The target is a helix-turn-helix domain protein from unclassified Caudoviricetes.

Target sequence: MQSIQTIVTRLVKNYLNNSGITQKTLAAALGITQPTLSRKLTGIRTWSLDELDQLIQIGVPIGLDVFGAAINEEYAQKESK

Starting antibody Fv, with each chain numbered sequentially: VH: EVQLVESGGGLVQPGGSLRLSCVASGFTFSSYDMNWVRQAPGKGLEWLSYINRNGNFKYYADSVKGRFTISRDNAKNSMYLQMNSLRAEDTAVYYCVREQVVINDDYDDFFFDSWGQGTLVTVSS VL: DIVMTQSPLSLPVTPGEPASISCRSSQSDEDDGELDPDWYLQKPGQSPQLLIYLNSIRASGVPDRFSGSGSGTDFTLKISRVEAEDVGVYYCMQFLYLYTFGQGTRLEIK

Modelled complex:
């Protein structure tokens, strides 16, 4: 079962890959340094609720289906392709 | 050959406005993030503003936030800086700079690999 | 906010002698990664130009006499043998959170 933290990290990684913005640009939008963002992306640090709000405003697709993906691990694996 | 040419500088009174332009050539402008950097007479370099290649992310130094607006028009290979509510301390040479990136596993390195010749803005009564 | 502090601010040098310019970051090392500053040279009457990136990599066309080193919060630009063409103002820059330049170090031939 994937945690909400793990799912959000995957969505952020996908957003970076698809949008073409840099980690510097995303880090600045979150008010943090690049090294701090890197630690969140590797799972050493967690996302705060304020950061989730900022990610949603940026356009990271954090929605109700994040909780559904955590319940169904097979569904989450299929969506990651 | 990469070229960045600034224009729109001049003499303006405090509280006035100017719009700076930067025209790019010799590279695919829409593939690069861009910045403005200024240098007051006899002083050091000050980063002012950033715009990403799509134009949907913009950042400003605290000294100019709320007064300056960066924009770009990729169809015209151009970047702009709208400067409002100008103050004497805004007197400087303004440089258009191209940002380059080296991708890393940990975090990326960013540097300004191409600089324009600059355009002088003088804010004086 | 990350402040970059350079020293000395003025550096008179005899031609052929070495020069060393220091840059110190205000950044703590809690969640921060390794800082790898960039270095710029602004020759008299010219726009700045990239000299060193990633702390130690020389930009294209930069002579071997220029080298960057350091780690943590303390970084150094060295010129092994200063030449007349090296006159100008040297700046370090951080890029971990937006951008910040050091105050500049003016290198002059005495």

All structures and outcomes here are computed rather than measured, so real binding may differ.

What happens with tryptophan in place of light Phe95 and phenylalanine in place of light Tyr97?

Result: The pair ranks worse than the start. In CDR-L3, the Phe95 backbone hydrogen bonds to target Gln34, and Tyr97 rests against target Gly31 and Ile32. The variant cannot be placed reliably, so neither the added bulk nor the missing hydroxyl can be singled out.

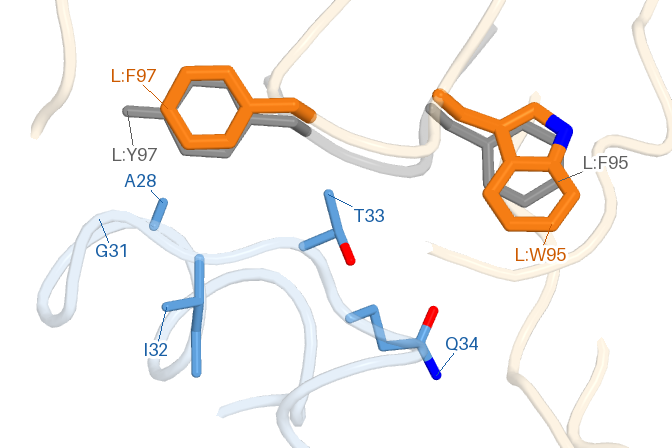
Light Phe95 to tryptophan and Tyr97 to phenylalanine by target Gly31, Ile32 and Gln34, with old side chains gray, new ones orange and target residues blue. In every panel, a dashed line is a polar contact in that particular model; a bond that most other predictions lack is treated as absent in the text.

How about phenylalanine in place of both heavy Asp33 and light Leu96?

Result: The predicted effect is negative. Asp33, in CDR-H1, only grazes target Thr22 and Thr25, while Leu96 shares a backbone hydrogen bond with target Gln34 and leans on Pro35. The rings may crowd these sites, but the variant's position is too uncertain to tell.

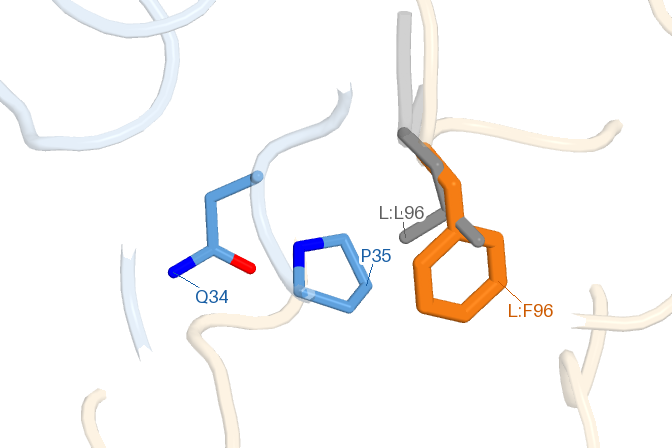
Light Leu96 to phenylalanine, beside target Gln34 and Pro35.

What comes of glycine in place of heavy Asn104 and aspartate in place of light Glu34?

Result: This step is predicted to boost binding and becomes the running best. Neither position, in CDR-H3 and CDR-L1 respectively, keeps a consistent hold on the target before or after, so contacts do not explain the gain.

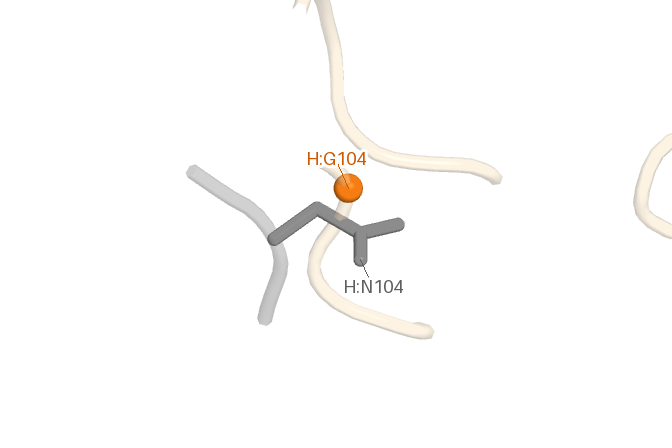
Heavy Asn104 to glycine, with no target residue near enough to draw.

What does histidine in place of heavy Phe110 do?

Result: It brings a predicted gain and is carried forward. Both rings lie against target Thr22 and Lys24. Nearby, heavy Tyr50 settles against target Thr25, and Lys24 trades its salt bridge with heavy Glu99 for a hydrogen bond to the light Leu98 backbone. A smaller, more polar ring may suit these polar neighbours.

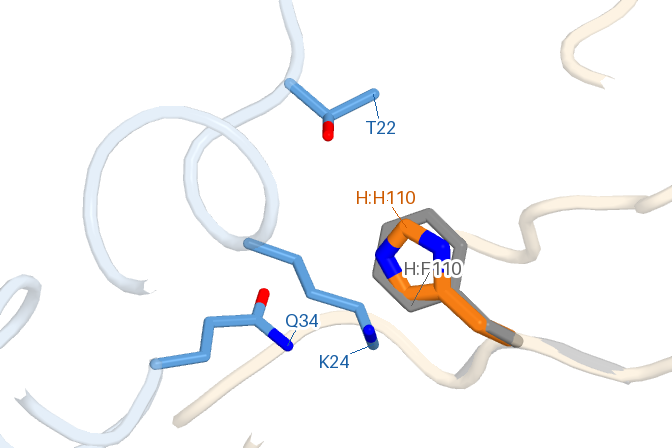
Heavy Phe110 to histidine, with target Thr22, Lys24 and Gln34.

What about glutamate in place of heavy Asp33 and phenylalanine in place of heavy Tyr107?

Result: The variant is predicted to bind worse. Glu33 reaches target Thr25 with a hydrogen bond, and Phe107 covers target Gln34 and Pro35 as tyrosine does. Target Lys24 loses light Leu98 but bonds to heavy Glu99 and light Tyr99, and heavy Arg53 bonds to the target Gly20 backbone. Extra polar contacts do not guarantee a better prediction.

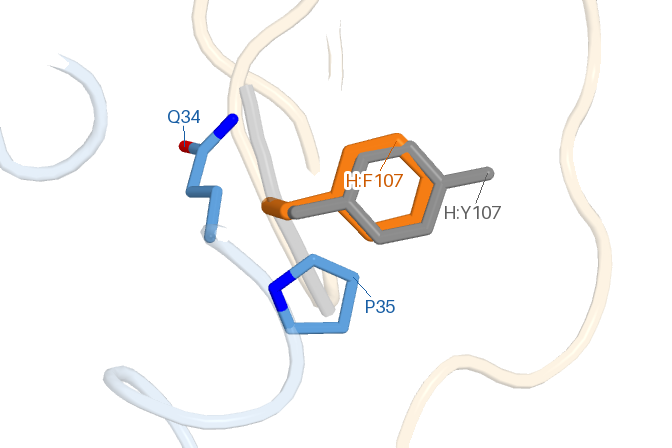
Heavy Tyr107 to phenylalanine, next to target Gln34 and Pro35.

How does isoleucine in place of heavy Asp106 fare?

Result: It ranks about level, and the running best stays. The hydrogen bond to target Ser38 comes from this residue's backbone and survives the swap, suggesting that the charge is dispensable.

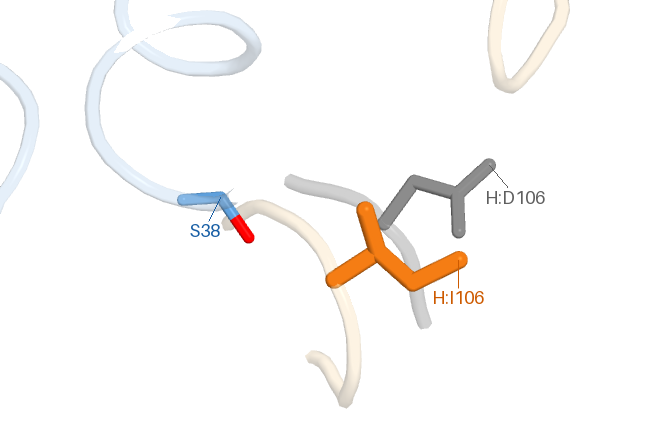
Heavy Asp106 to isoleucine, near target Ser38.

And phenylalanine in place of heavy Tyr107 by itself?

Result: Predicted binding is essentially unchanged, and the mutation is not kept. Either ring sits against target Gln34 and Pro35, so the hydroxyl seems to add little. The earlier loss with this mutation probably involves Glu33, alone or in combination.

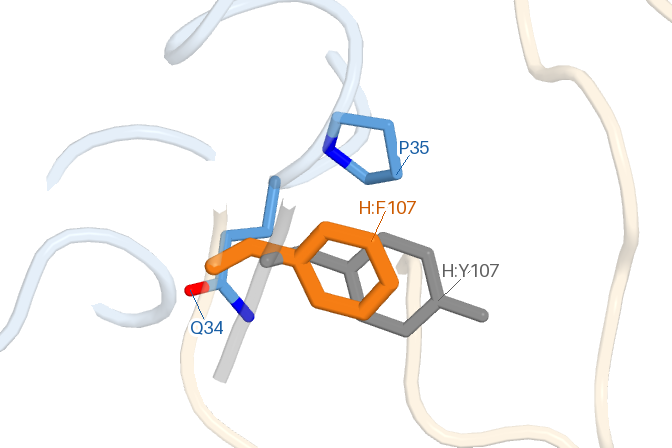
Heavy Tyr107 to phenylalanine alone, with target Gln34 and Pro35.

What follows from isoleucine in place of heavy Asp106 with threonine in place of heavy Tyr107?

Result: The pair is predicted to bind better and becomes the running best. Thr107 only brushes the target's Gln34 and Pro35, while Ile106 now rests on Pro35 and hydrogen bonds through its backbone to Gln34 as well as Ser38. Heavy Asp108, light Leu96 and light Tyr97 gain contact with target Gln34, Thr33 and Ala28, respectively. Since isoleucine alone is neutral, removing the ring may let the loop settle closer, though threonine is not tested alone.

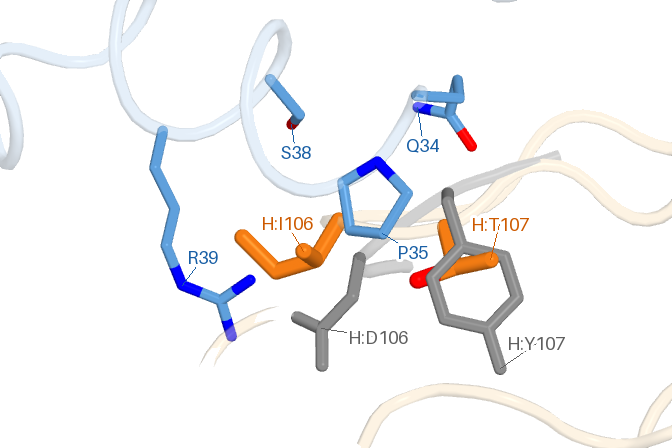
Heavy Asp106 to isoleucine and Tyr107 to threonine, with target Gln34, Pro35, Ser38 and Arg39.

What about aspartate in place of heavy Thr107 and glutamate in place of light Asp34?

Result: This is a large predicted loss. In the running best, light Asp34 forms a salt bridge with target Arg39. The longer glutamate does not, although light Asp32 picks one up. Asp107 puts a charge against the nonpolar target Pro35, and light Leu96 loses its backbone bond to target Gln34. Either mutation could be responsible.

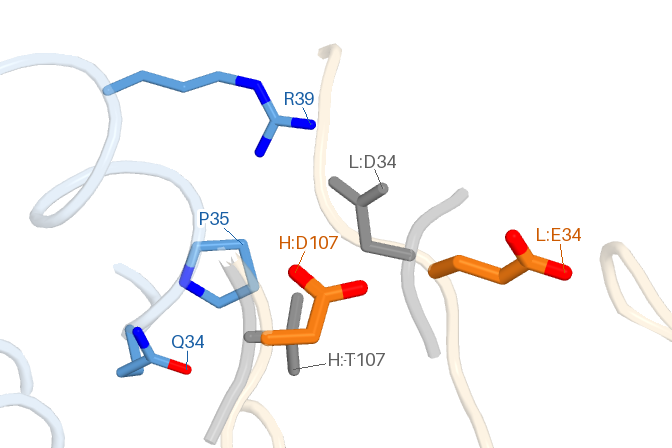
Heavy Thr107 to aspartate and light Asp34 to glutamate, with target Gln34, Pro35 and Arg39.

What happens with histidine in place of heavy Tyr59 and serine in place of light Phe95?

Result: The step ranks worse. Tyr59, in CDR-H2, lies along the target helix at Thr25, Ala28 and Ala29, hydrogen bonding to the Thr25 and Ala29 backbones. The shorter histidine loses the Ala29 bond and the packing against Thr25. Ser95 adds a backbone bond to target Lys24, which Phe95 only skims, but light Tyr97 leaves target Ala28. Thinner coverage of the helix may explain the loss.

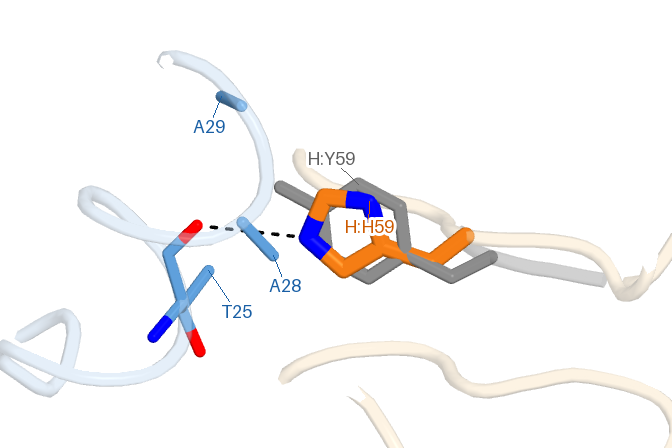
Heavy Tyr59 to histidine, beside target Thr25, Ala28 and Ala29.

How about isoleucine in place of heavy Arg53 and lysine in place of light Leu96?

Result: Together they are predicted to diminish binding. Position 53 gives up a marginal contact with target Thr22. Lys96 keeps the backbone bond to target Gln34 and the contact with Pro35, but lets go of Thr33. Heavy Ile106 also slips off Gln34 and Pro35, so this patch appears to loosen despite new contacts from heavy Phe57 and Thr107.

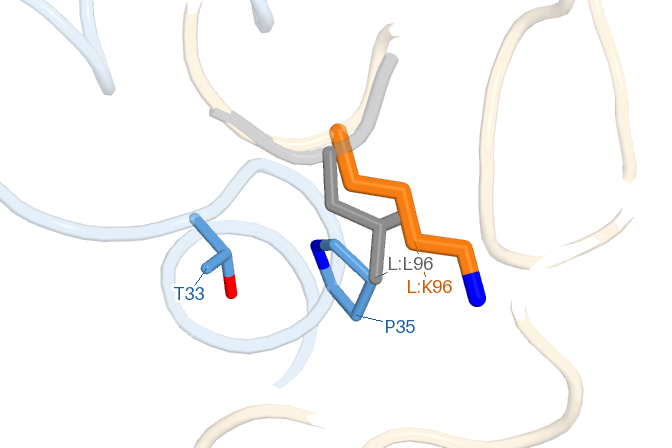
Light Leu96 to lysine, with target Thr33 and Pro35.

What does serine in place of heavy Ile106 do?

Result: The predicted effect is negative. Serine keeps the backbone bond to target Ser38 but loses Gln34 and Pro35, and the packing of heavy Asp108 and light Tyr97 falls away. With threonine next door, a larger nonpolar side chain seems to help seat the loop.

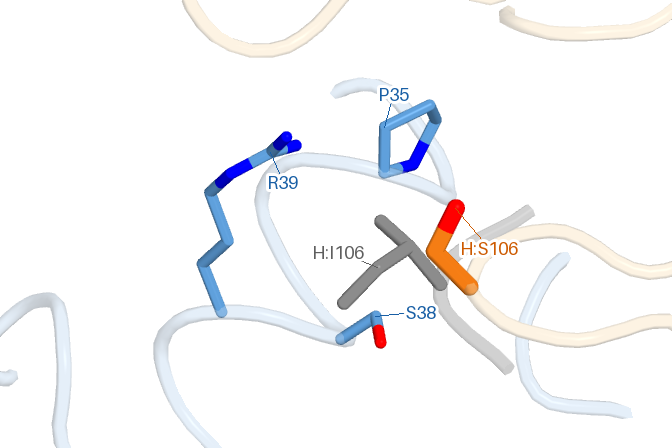
Heavy Ile106 to serine, near target Pro35, Ser38 and Arg39.

What comes of tyrosine in place of light Phe95 and proline in place of light Tyr97?

Result: The variant ranks far worse and has no dependable placement. Phe95 has little direct contact, whereas Tyr97 covers target Ala28 and Gly31. Proline removes that aromatic surface and could distort CDR-L3, but its effect cannot be separated from that of Tyr95.

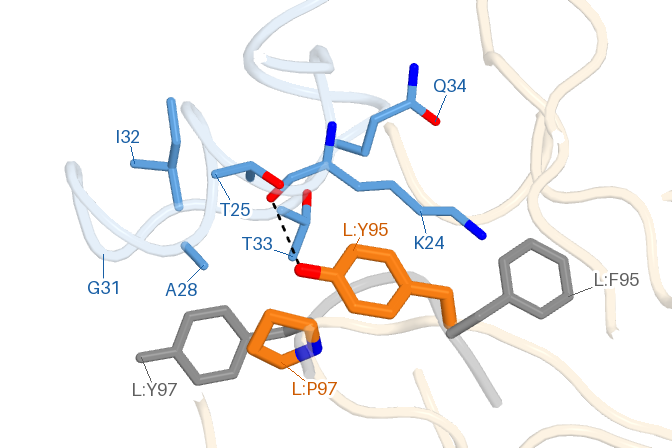
Light Phe95 to tyrosine and Tyr97 to proline, with target Lys24, Ala28, Gly31 and Gln34.

What about serine in place of heavy Asn52 and phenylalanine in place of heavy His110?

Result: Binding is predicted to be much worse. Position 52 loses a faint contact with target Ile21. Phe110 still meets target Thr22 and Lys24, but the salt bridge from heavy Glu99 to Lys24 returns, heavy Ile106 loses target Gln34 and Pro35, and light Tyr97 loses Ala28. This fits the earlier preference for histidine, though serine may contribute.

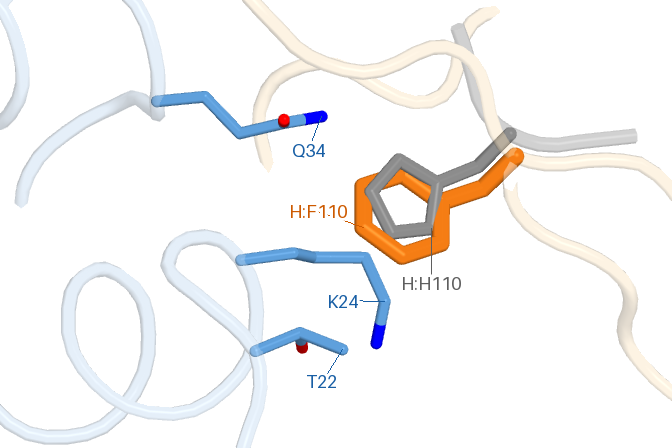
Heavy His110 to phenylalanine, with target Thr22, Lys24 and Gln34.

How do phenylalanine in place of heavy Arg53 and valine in place of light Leu98 fare?

Result: They bring a large predicted loss. Arg53 just reaches target Thr22, and the Leu98 backbone bonds to target Lys24. Valine's branching might disturb that backbone, but the modelled complex is too uncertain to show a cause.

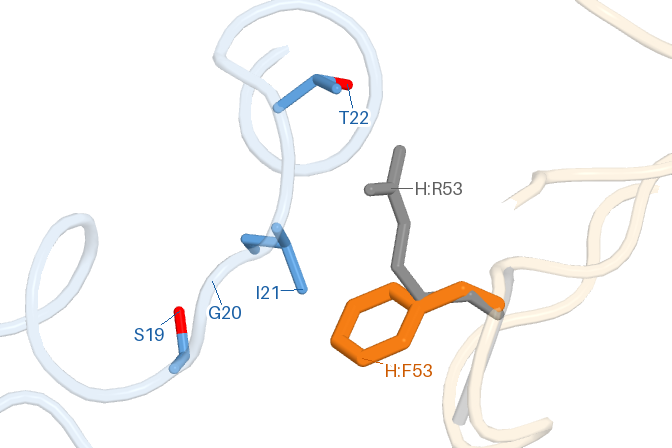
Heavy Arg53 to phenylalanine, laid onto the earlier design's pose, near target Ser19, Gly20, Ile21 and Thr22.

What happens with tryptophan in place of light Asp31?

Result: It ranks about the same and is not kept. Asp31 hydrogen bonds to target Thr36 and forms salt bridges with Arg39 and Arg45, while tryptophan makes no lasting contact. The contacts do not explain this tolerance, though other acidic residues in CDR-L1 may compensate.

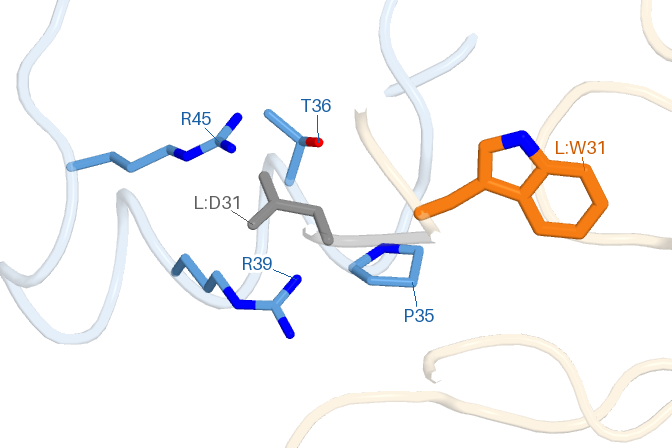
Light Asp31 to tryptophan, with target Pro35, Thr36, Arg39 and Arg45.

The best design overall carries heavy Gly104, Ile106, Thr107 and His110 with light Asp34. It ranks far better than the start, with moderate confidence in its predicted interface.

Final sequence: VH: EVQLVESGGGLVQPGGSLRLSCVASGFTFSSYDMNWVRQAPGKGLEWLSYINRNGNFKYYADSVKGRFTISRDNAKNSMYLQMNSLRAEDTAVYYCVREQVVIGDITDDHFFDSWGQGTLVTVSS VL: DIVMTQSPLSLPVTPGEPASISCRSSQSDEDDGDLDPDWYLQKPGQSPQLLIYLNSIRASGVPDRFSGSGSGTDFTLKISRVEAEDVGVYYCMQFLYLYTFGQGTRLEIK

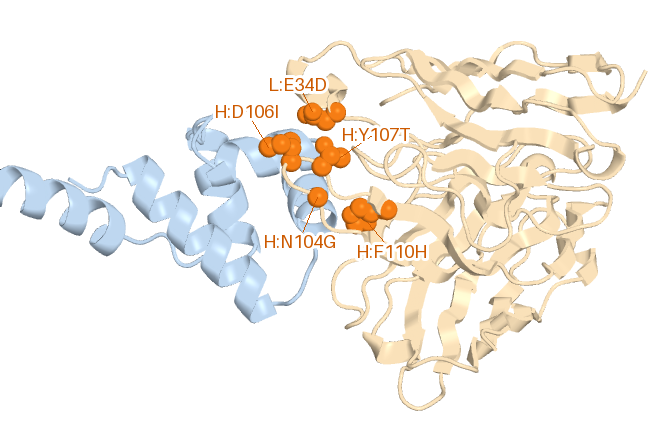
The final complex, with the target pale blue, the binder pale orange and side chains that differ from the start as orange spheres.

For this target, the predictions favor a close fit around its Gln34 and Pro35. Heavy Ile106 and light Leu96 supply nonpolar side chains and backbone hydrogen bonds, supported by heavy Asp108, with a small, uncharged threonine at heavy 107. Aromatic residues at heavy 50, 57 and 59 and light 97 cover the target from Ile21 to Gly31. Target Lys24 is best met by histidine at heavy 110, alongside light Tyr99 and the Leu98 backbone. Acidic light Glu30, Asp31 and Asp34 face target Arg39 and Arg45, although Asp31 appears replaceable.

The predictions argue against serine at heavy 106 and a return to phenylalanine at heavy 110. Charge beside target Pro35, a shorter ring at heavy 59 and changes to light 95 through 98 also look risky, though these are tested only in pairs.